Side-chain swaps in a nanobody against a 2OG-Fe(II) oxygenase

The target was a 2OG-Fe(II) oxygenase from Enterobacteriaceae.

Target sequence: MVAHKLISGDKIKIHNDFIEGQESHRILFHFNKNWKEENGGYFMIFSKDEPESLEKIIPPLHGSVQGFEISQNSHHAVSQVYDFERYTVIYSFYRKGNENI

Starting nanobody, numbered sequentially along its chain: QVQLVESVGGLVQPGDSLRLSCAASGPFFSNQYMAWFRQVPGKEREFVSHINRDGNTNYADSVEGRFTISRDSAKRTVYLQMNTLAPEDTAAYYCAAAFDMDTRRTKPKDYYSWGQGTLVTVSS

The predicted pose of the binder on its target:
Amino acid sequence: MVAHKLISGDKIKIHNDFIEGQESHRILFHFNKNWKEENGGYFMIFSKDEPESLEKIIPPLHGSVQGFEISQNSHHAVSQVYDFERYTVIYSFYRKGNENI
Amino acid sequence: QVQLVESVGGLVQPGDSLRLSCAASGPFFSNQYMAWFRQVPGKEREFVSHINRDGNTNYADSVEGRFTISRDSAKRTVYLQMNTLAPEDTAAYYCAAAFDMDTRRTKPKDYYSWGQGTLVTVSS
């Protein structure tokens, strides 16, 4: 479990986090009391490593949860944060039952 | 997601001015870079100008000093004031929106949402 903070001006560019044999799934828990639209920090999901492929825009609402698979195609980003401290708790999961690992 | 609607363009004479507007719907306007691109048939979309949420602007060299981009957050609208128009400014003009993702925002692929376009014709 990792606590992650973004502050005003912070953002995370499009990436997939994929490393073979490592993290397979991630759950994000957001703790952002008093968050407003102008604060930004949206969790964004893309079909490709291209900004134009944006498919989902998810506000980091207090108490909200997002889960997703980590793969070569799990493109995601966080939009710039404005006048806010954005907190997320990250839970990482690994495939089990692969008898060869 | 966000929808963008450009104002009606027009037919004007060289040296004339024209103002385009782009109305945005949806919740994200306050966090977006807004841009104008233009396209002549048979060519790729060309960057014209963008403006970030804080009002910082950038212009293509071909329009700097003649065109002005601005935004009105209360009306959720972006404007392009086009002065000293010339025949080479004839194009379809497109409004576009993006989030800040460490790009220069001068390429069409940097934008995820587009208006339908509006034709501006400057007679020769």
């Amino acid at each position: 479990m990792v606590a992650h903070k973004l502050i005003s001006g912070d953002k995370i560019k499009i990436h997939n986090d994929f490393i073979e044999g490592q993290e397979s799934h991630r759950i994000l828990f957001h703790f952002n009391k008093n968050w407003k639209e102008e604060n930004g920090g949206y969790f964004m999901i893309f079909s490709k490593d291209e900004p134009e492929s944006l498919e989902k825009i998810i506000p980091p609402l207090h108490g909200s949860v997002q889960g997703f698979e980590i793969s070569q195609n799990s493109h995601h980003a966080v939009s710039q944060v404005y006048d806010f401290e954005r907190y997320t708790v990250i839970y990482s999961f690994y495939r089990k039952g692969n008898e060869n690992i | 997601q966000v929808q963008l609607v450009e104002s009606v363009g027009g037919l004007v004479q060289p040296g004339d001015s024209l103002r385009l507007s782009c109305a945005a719907s949806g919740p994200f306007f306050s966090n977006q870079y807004m841009a104008w691109f233009r396209q002549v048939p048979g060519k790729e979309r060309e960057f014209v100008s963008h403006i970030n949420r804080d009002g910082n602007t950038n212009y293509a060299d071909s329009v700097e000093g003649r065109f002005t981009i601005s935004r009105d957050s209360a009306k959720r609208t972006v404007y392009l004031q086009m002065n000293t128009l010339a025949p080479e400014d004839t194009a379809a003009y497109y409004c576009a929106a993006a989030f800040d993702m460490d790009t220069r925002r001068t390429k069409p692929k940097d934008y995820y949402s587009w208006g339908q376009g509006t034709l501006v014709t400057v007679s020769s």

All structures and binding outcomes described here were computed, and none was measured.

The first variant, D100N+D102Y+Y112K, had lower predicted affinity than its parent, the starting nanobody. In the parent's CDR3 loop, D100 and D102 each formed a salt bridge with target K11, while Y112 lay against target E52, L54 and I57. The variant could not be placed reliably on the target. Losing the acids or the aromatic ring may have mattered, but no single swap could be blamed, and the parent was kept.

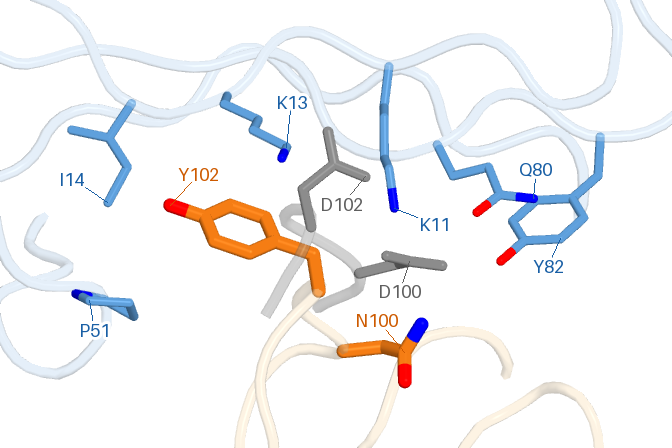
D102Y and D100N near target K11, K13 and Q80, with old side chains in gray, new ones in orange and target residues in blue. In every panel, a dashed line is a polar contact in that particular model; a bond that most other predictions lack is treated as absent in the text.

With M101L, the modelled interface improved. The methionine in CDR3 had reached a hydrophobic patch made of target I14, M44, F46 and P51, whereas leucine touched only M44 and F46. The contacts alone did not explain the gain, although a branched, less flexible side chain may cost less to hold in place. This variant became the parent.

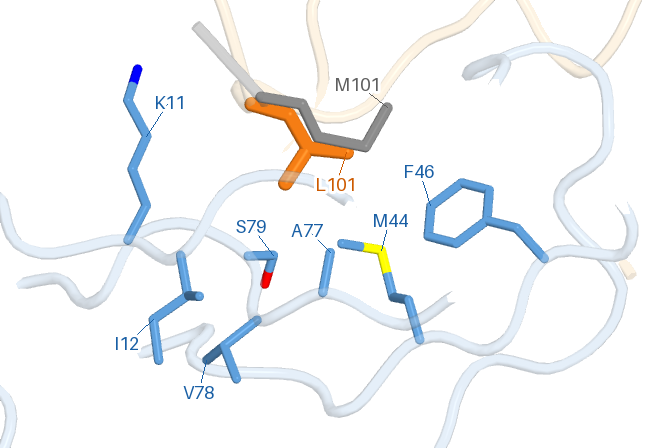
M101L beside target M44, F46 and A77.

F28Y+Y33I+K107R made the modelled interaction stronger. In CDR1, Y28 rested on target Y42 and I57 as the phenylalanine had, and position 33 made no lasting contact before or after. In CDR3, R107 formed a salt bridge with target E50, where the lysine had found no steady partner. Elsewhere, binder D100 met target Q80, binder K109 met target E50, and binder R105 came near the like-charged target K11, while binder L101 and Y112 lost touch with target F46 and I57, respectively. The new salt bridge was a plausible contributor, though this variant could not separate the swaps. All three were carried forward with L101.

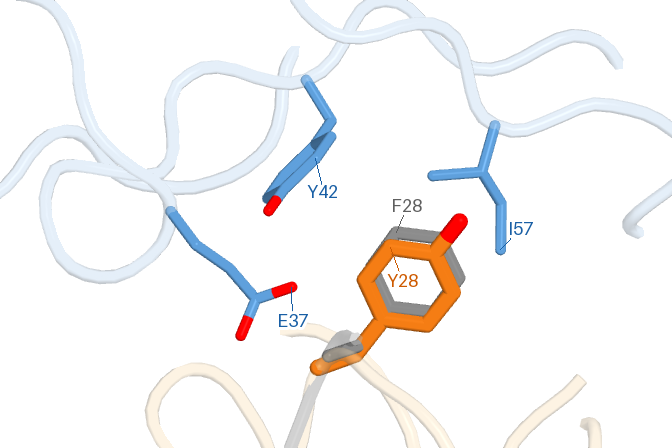
F28Y beside target E37, Y42 and I57.

Predicted binding was reduced by F99I. The CDR3 phenylalanine had spanned target Y42, M44, L54, I57 and S79, but isoleucine reached only M44 and F46. CDR1 picked up some contacts, yet binder D100 lost its salt bridge to target K11 and binder L101 left target I14. A broad, flat ring probably covered this largely hydrophobic surface in a way the smaller side chain could not. F99 stayed.

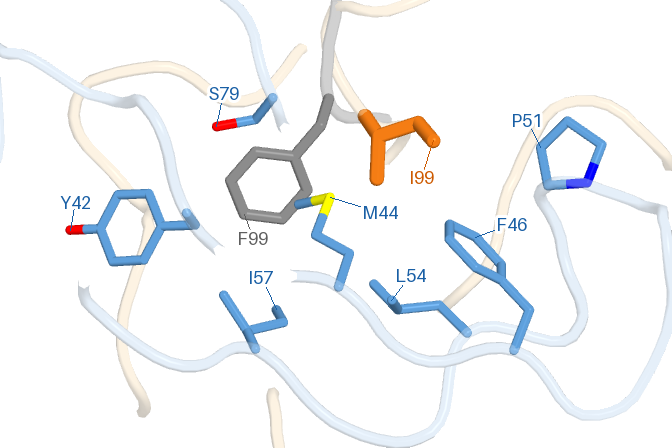
F99I among target Y42, M44, F46, L54 and I57.

R107K, which restored the original lysine, gave a lower predicted affinity. The salt bridge to target E50 disappeared, and gains elsewhere, including binder L101 against target F46, did not compensate. Because this swap stood alone, it supported a role for R107 in the earlier triple swap. Both side chains are positive, so arginine's longer reach and wider spread of hydrogen-bond donors were the likely advantage. The parent kept R107.

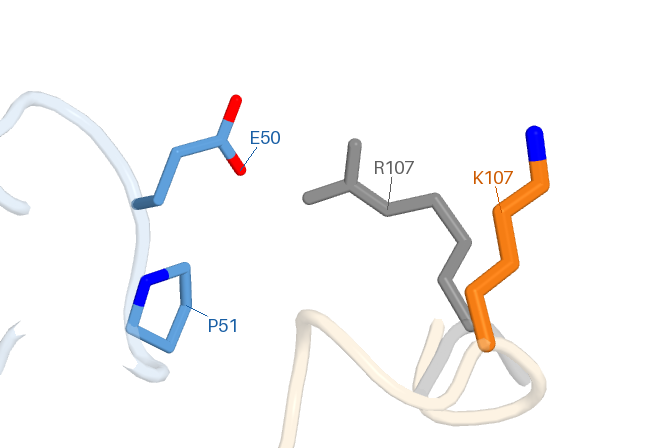
R107K near target E50 and P51.

With Y112K alone, the modelled interface deteriorated sharply. The tyrosine had leaned on target E52 and L54, whereas lysine offered only a hydrogen bond to the E52 backbone. The nanobody shifted on the target, gaining hydrogen bonds through CDR1 while its D100 lost both target K11 and Q80. This suggested that the ring helped seat the whole loop, a job for which a flexible, charged side chain was poorly suited. The swap was dropped.

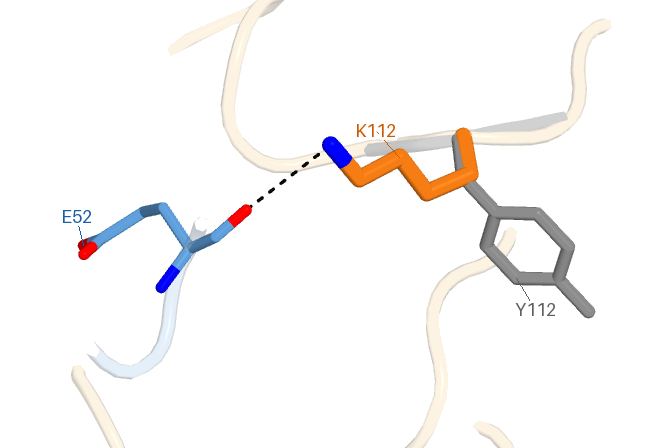
Y112K near target E52, with the old binder laid onto the new pose.

T103S left predicted binding essentially unchanged. This CDR3 threonine had only grazed target P51, and serine made no persistent contact, so the missing methyl group probably had little to do at the interface. Binder L101 regained target F46, while binder D102 lost its salt bridge to target K11. The parent retained T103.

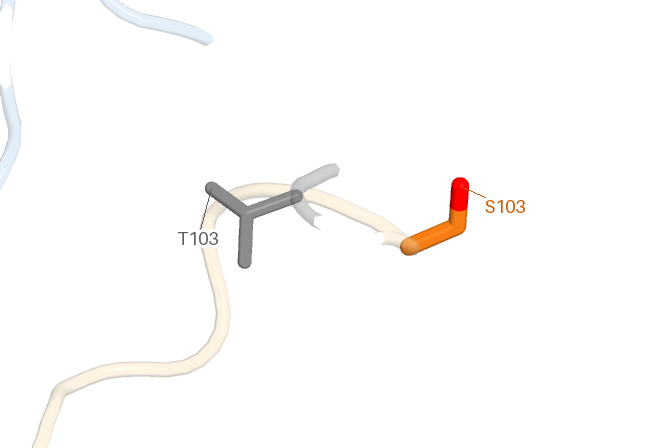
T103S with the old binder laid onto the new pose and no target residue close enough to draw.

The modelled interaction got much weaker with Y28R+L101Y+D110E. Binder R28 touched target E37 and Y42 but gave up I57. Binder Y101 contacted target I14, M44, F46 and A77 and made a backbone hydrogen bond with K13. In CDR3, D110 had sat near the like-charged target E50, and its replacement lay against target P51. Meanwhile, binder F99 lost target L54, and the salt bridges from binder D102 and R107 broke. A bulky ring at 101 may have displaced its neighbours, but the effects could not be separated, and none of the swaps was kept.

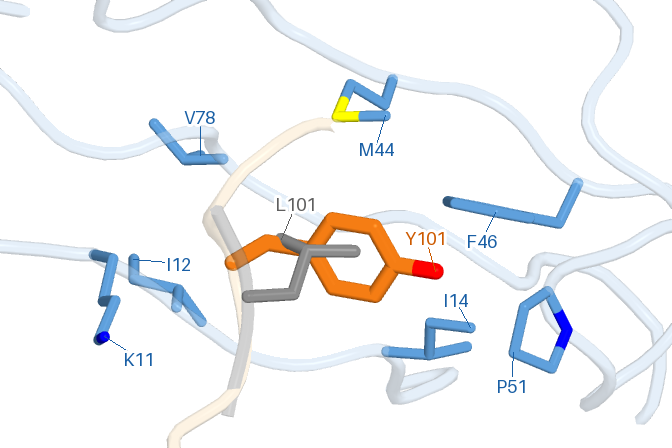
L101Y among target I14, M44, F46 and P51.

For Y28H+K109R+Y111K, predicted affinity was far lower. In the parent, Y28 had covered target Y42 and I57, and K109 in CDR3 had lain along target E50 and E52, pairing its backbone with that of E52. Binder Y111 had only brushed E52. No dependable bound arrangement emerged for the variant, so there were no new contacts to explain the loss, and the parent stood.

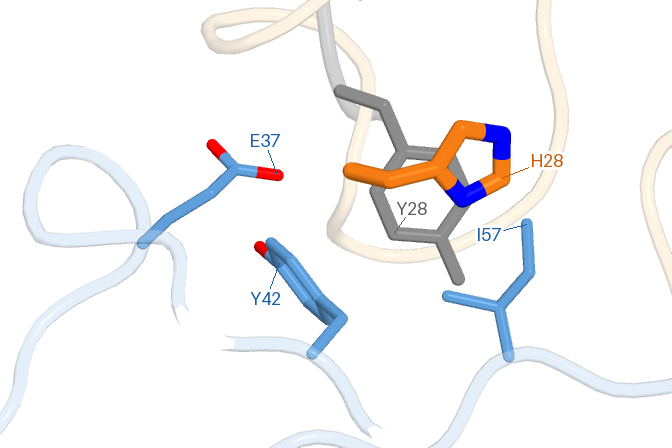
Y28H near target E37, Y42 and I57.

Y112F was expected to hurt binding. Phenylalanine touched target E52 and L54 just as tyrosine had, so the local contacts gave no clear reason. Farther away, binder D100 lost target Q80, while binder N31 and L101 gained target Y82 and F46, respectively. Tyrosine's hydroxyl may have suited this partly polar edge of the site, although no hydrogen bond from it was evident. Y112 was retained.

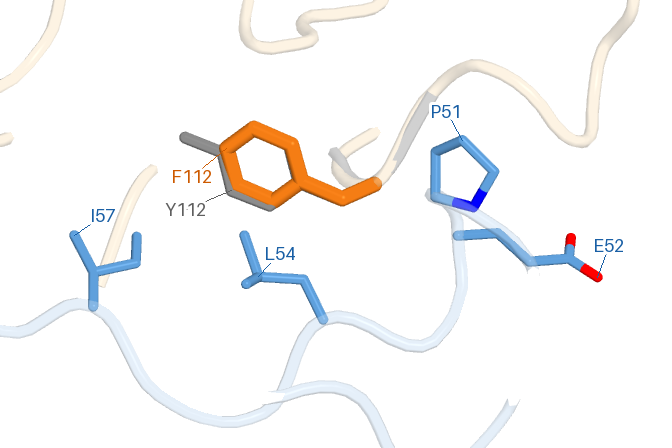
Y112F beside target P51, E52, L54 and I57.

D100N+R107K+Y111D greatly reduced predicted binding. The swaps replaced the binder's salt-bridge partners for target K11 and E50 at positions 100 and 107, and put an acid where Y111 had skimmed target E52. R107K had already been unfavorable alone, and repulsion from E52 might have added to that. The complex was too uncertain to check either idea, and the variant was set aside.

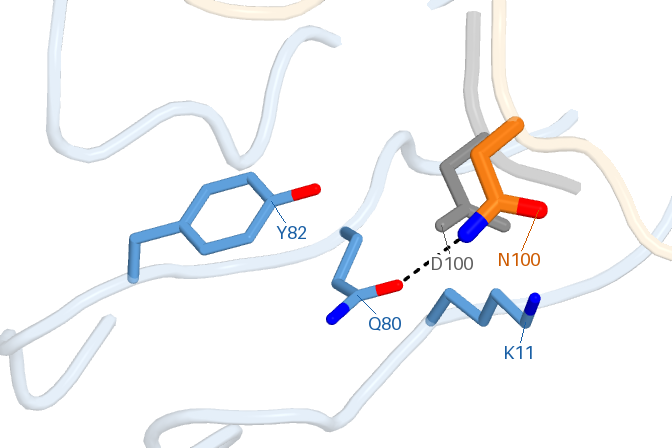
D100N near target K11, Q80 and Y82.

With Y28I+L101F+D110T, the modelled interface deteriorated markedly. Binder I28 kept target Y42 and I57 and hydrogen-bonded through its backbone to E37, while binder T110 scarcely reached target P51. Binder F101 spread over target I14, M44, F46, P51 and A77. However, binder F99 lost target Y42, binder K109 lost target E50, and binder D102 lost its salt bridge. As with tyrosine, a ring at 101 gained contacts while F99 gave ground, which hinted at crowding without isolating it. The parent was unchanged.

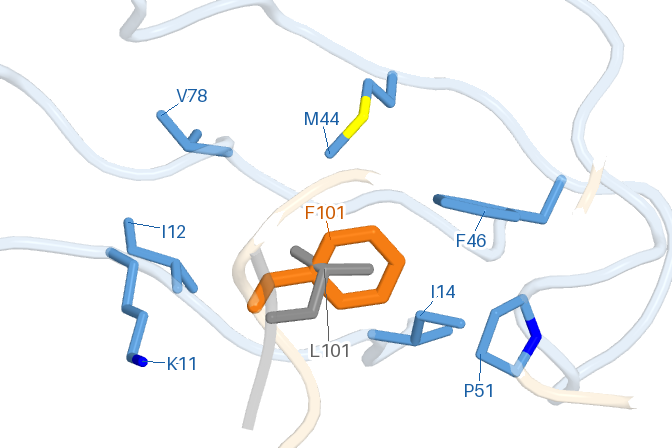
L101F among target I14, M44, F46 and P51.

Predicted affinity was lower for D100M+D102L+R105T. Binder M100 still touched target K11 and Q80, but L102 and T105 had no stable partners. Both salt bridges to target K11 were gone, along with the nearby positive charge of binder R105, and binder F99 slipped off target Y42. Relieving that repulsion apparently did not make up for flanking a lysine with nonpolar side chains, though the individual effects were unresolved. These swaps were discarded.

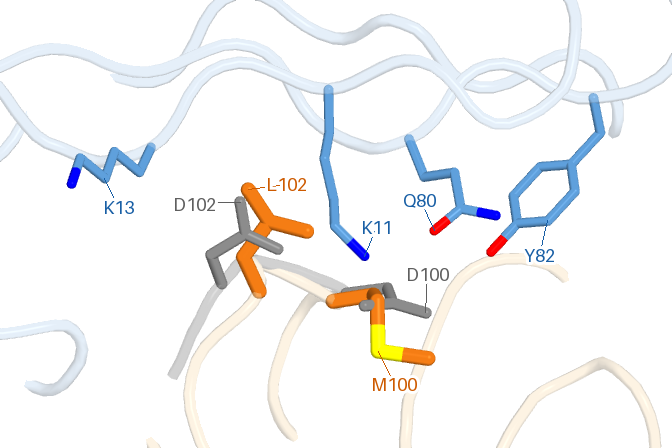
D100M and D102L near target K11, K13, Q80 and Y82.

D102W made little difference to predicted binding. Tryptophan gave up the aspartate's salt bridge to target K11, but lay against K11 and K13 and hydrogen-bonded to the K11 backbone. Lysine has a long hydrocarbon stem that can support a ring, so the new contacts may have roughly replaced the charge pair. D102 remained in the parent.

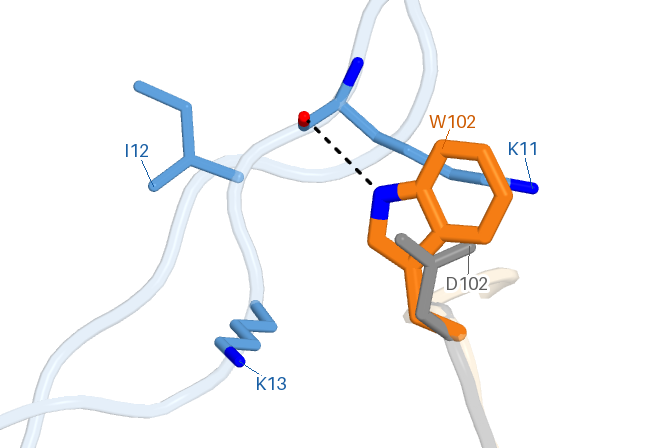
D102W beside target K11, I12 and K13.

D110N made the modelled interaction weaker. The swap removed a negative charge close to target E50, and the asparagine settled against target P51, both of which would ordinarily look favorable. The visible cost lay elsewhere, as binder L101 lost target I14. The aspartate may have helped shape CDR3, but the contacts did not settle the matter. D110 was kept.

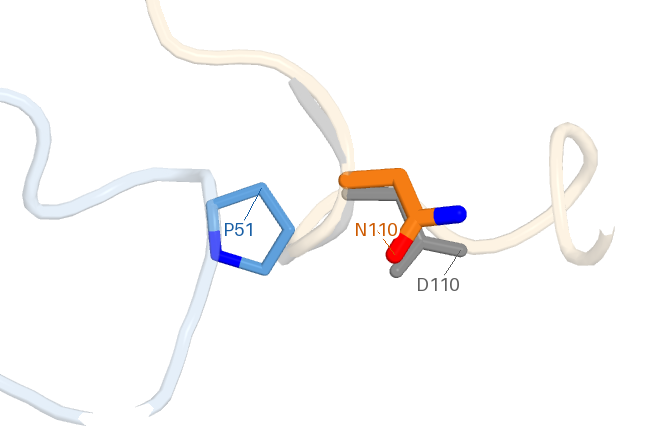
D110N next to target P51.

With D100N alone, predicted affinity stayed about the same. The aspartate's salt bridge to target K11 and contact with Q80 gave way to hydrogen bonds with both residues. A neutral polar side chain thus seemed sufficient here, suggesting that the earlier losses involving D100N arose from the accompanying swaps or from the combinations. The parent kept D100.

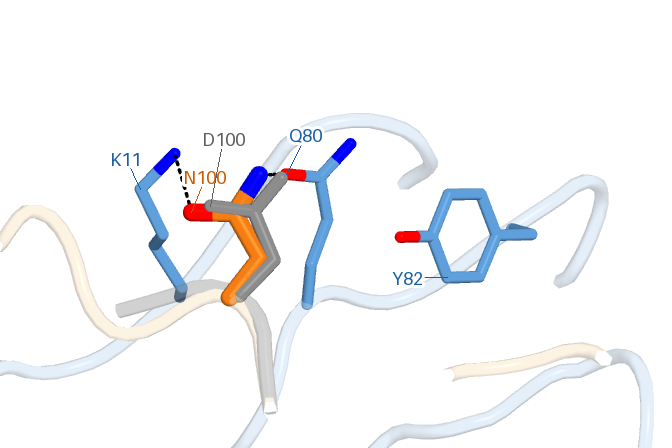
D100N beside target K11, Q80 and Y82.

Predicted binding was improved by L101I. In the parent, leucine touched target I14 and M44; isoleucine kept both and added F46, P51, A77 and S79. The two side chains are the same size, so branching closer to the backbone probably gave a better fit to this patch without extra bulk. Binder D102 traded its salt bridge to target K11 for contact with K13, another sign that this charge pair was dispensable. The swap was carried forward.

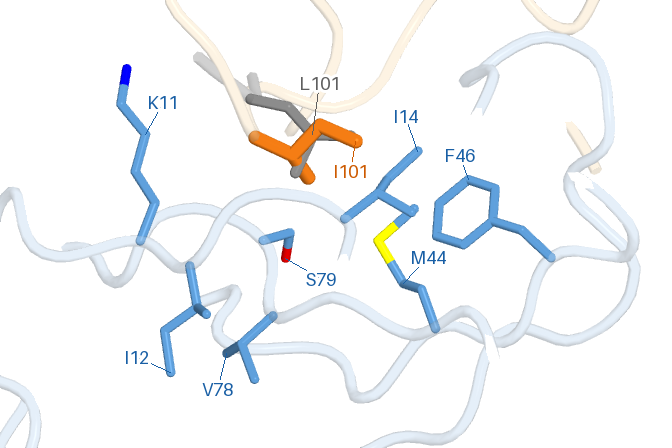
L101I among target I14, M44, F46 and S79.

The best design overall carried F28Y+Y33I+M101I+K107R relative to the start. Its predicted binding was greatly improved, and its interface was modelled with confidence.

Final nanobody sequence: QVQLVESVGGLVQPGDSLRLSCAASGPYFSNQIMAWFRQVPGKEREFVSHINRDGNTNYADSVEGRFTISRDSAKRTVYLQMNTLAPEDTAAYYCAAAFDIDTRRTRPKDYYSWGQGTLVTVSS

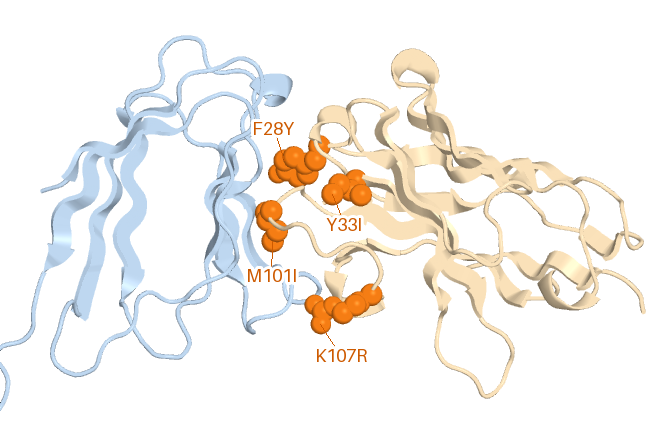
The whole final complex, with the target in pale blue, the binder in pale orange and side chains that differ from the start as orange spheres.

The predictions favored a hydrophobic centre in CDR3, with a phenylalanine at 99 across target Y42, M44, L54 and I57, and a compact, branched side chain at 101 against target I14, M44 and F46. At 101, isoleucine was preferred to leucine, and leucine to methionine. Around that centre, they favored arginine at 107 opposite target E50, tyrosine at 112 beside target L54, and aspartate over asparagine at 110. Binder Y28 covered target Y42 and I57, and binder N31, R53 and K109 hydrogen-bonded to the target backbone, although none of these was tested alone.

Near target K11 there was more freedom, since binder position 100 accepted asparagine and 102 accepted tryptophan, each keeping a polar contact with that residue. The models argued against shrinking F99, replacing Y112 even with phenylalanine, or exchanging R107 for lysine. On the less certain evidence of combined swaps, they also disfavored aromatic rings at 101 and the removal of both acids facing target K11.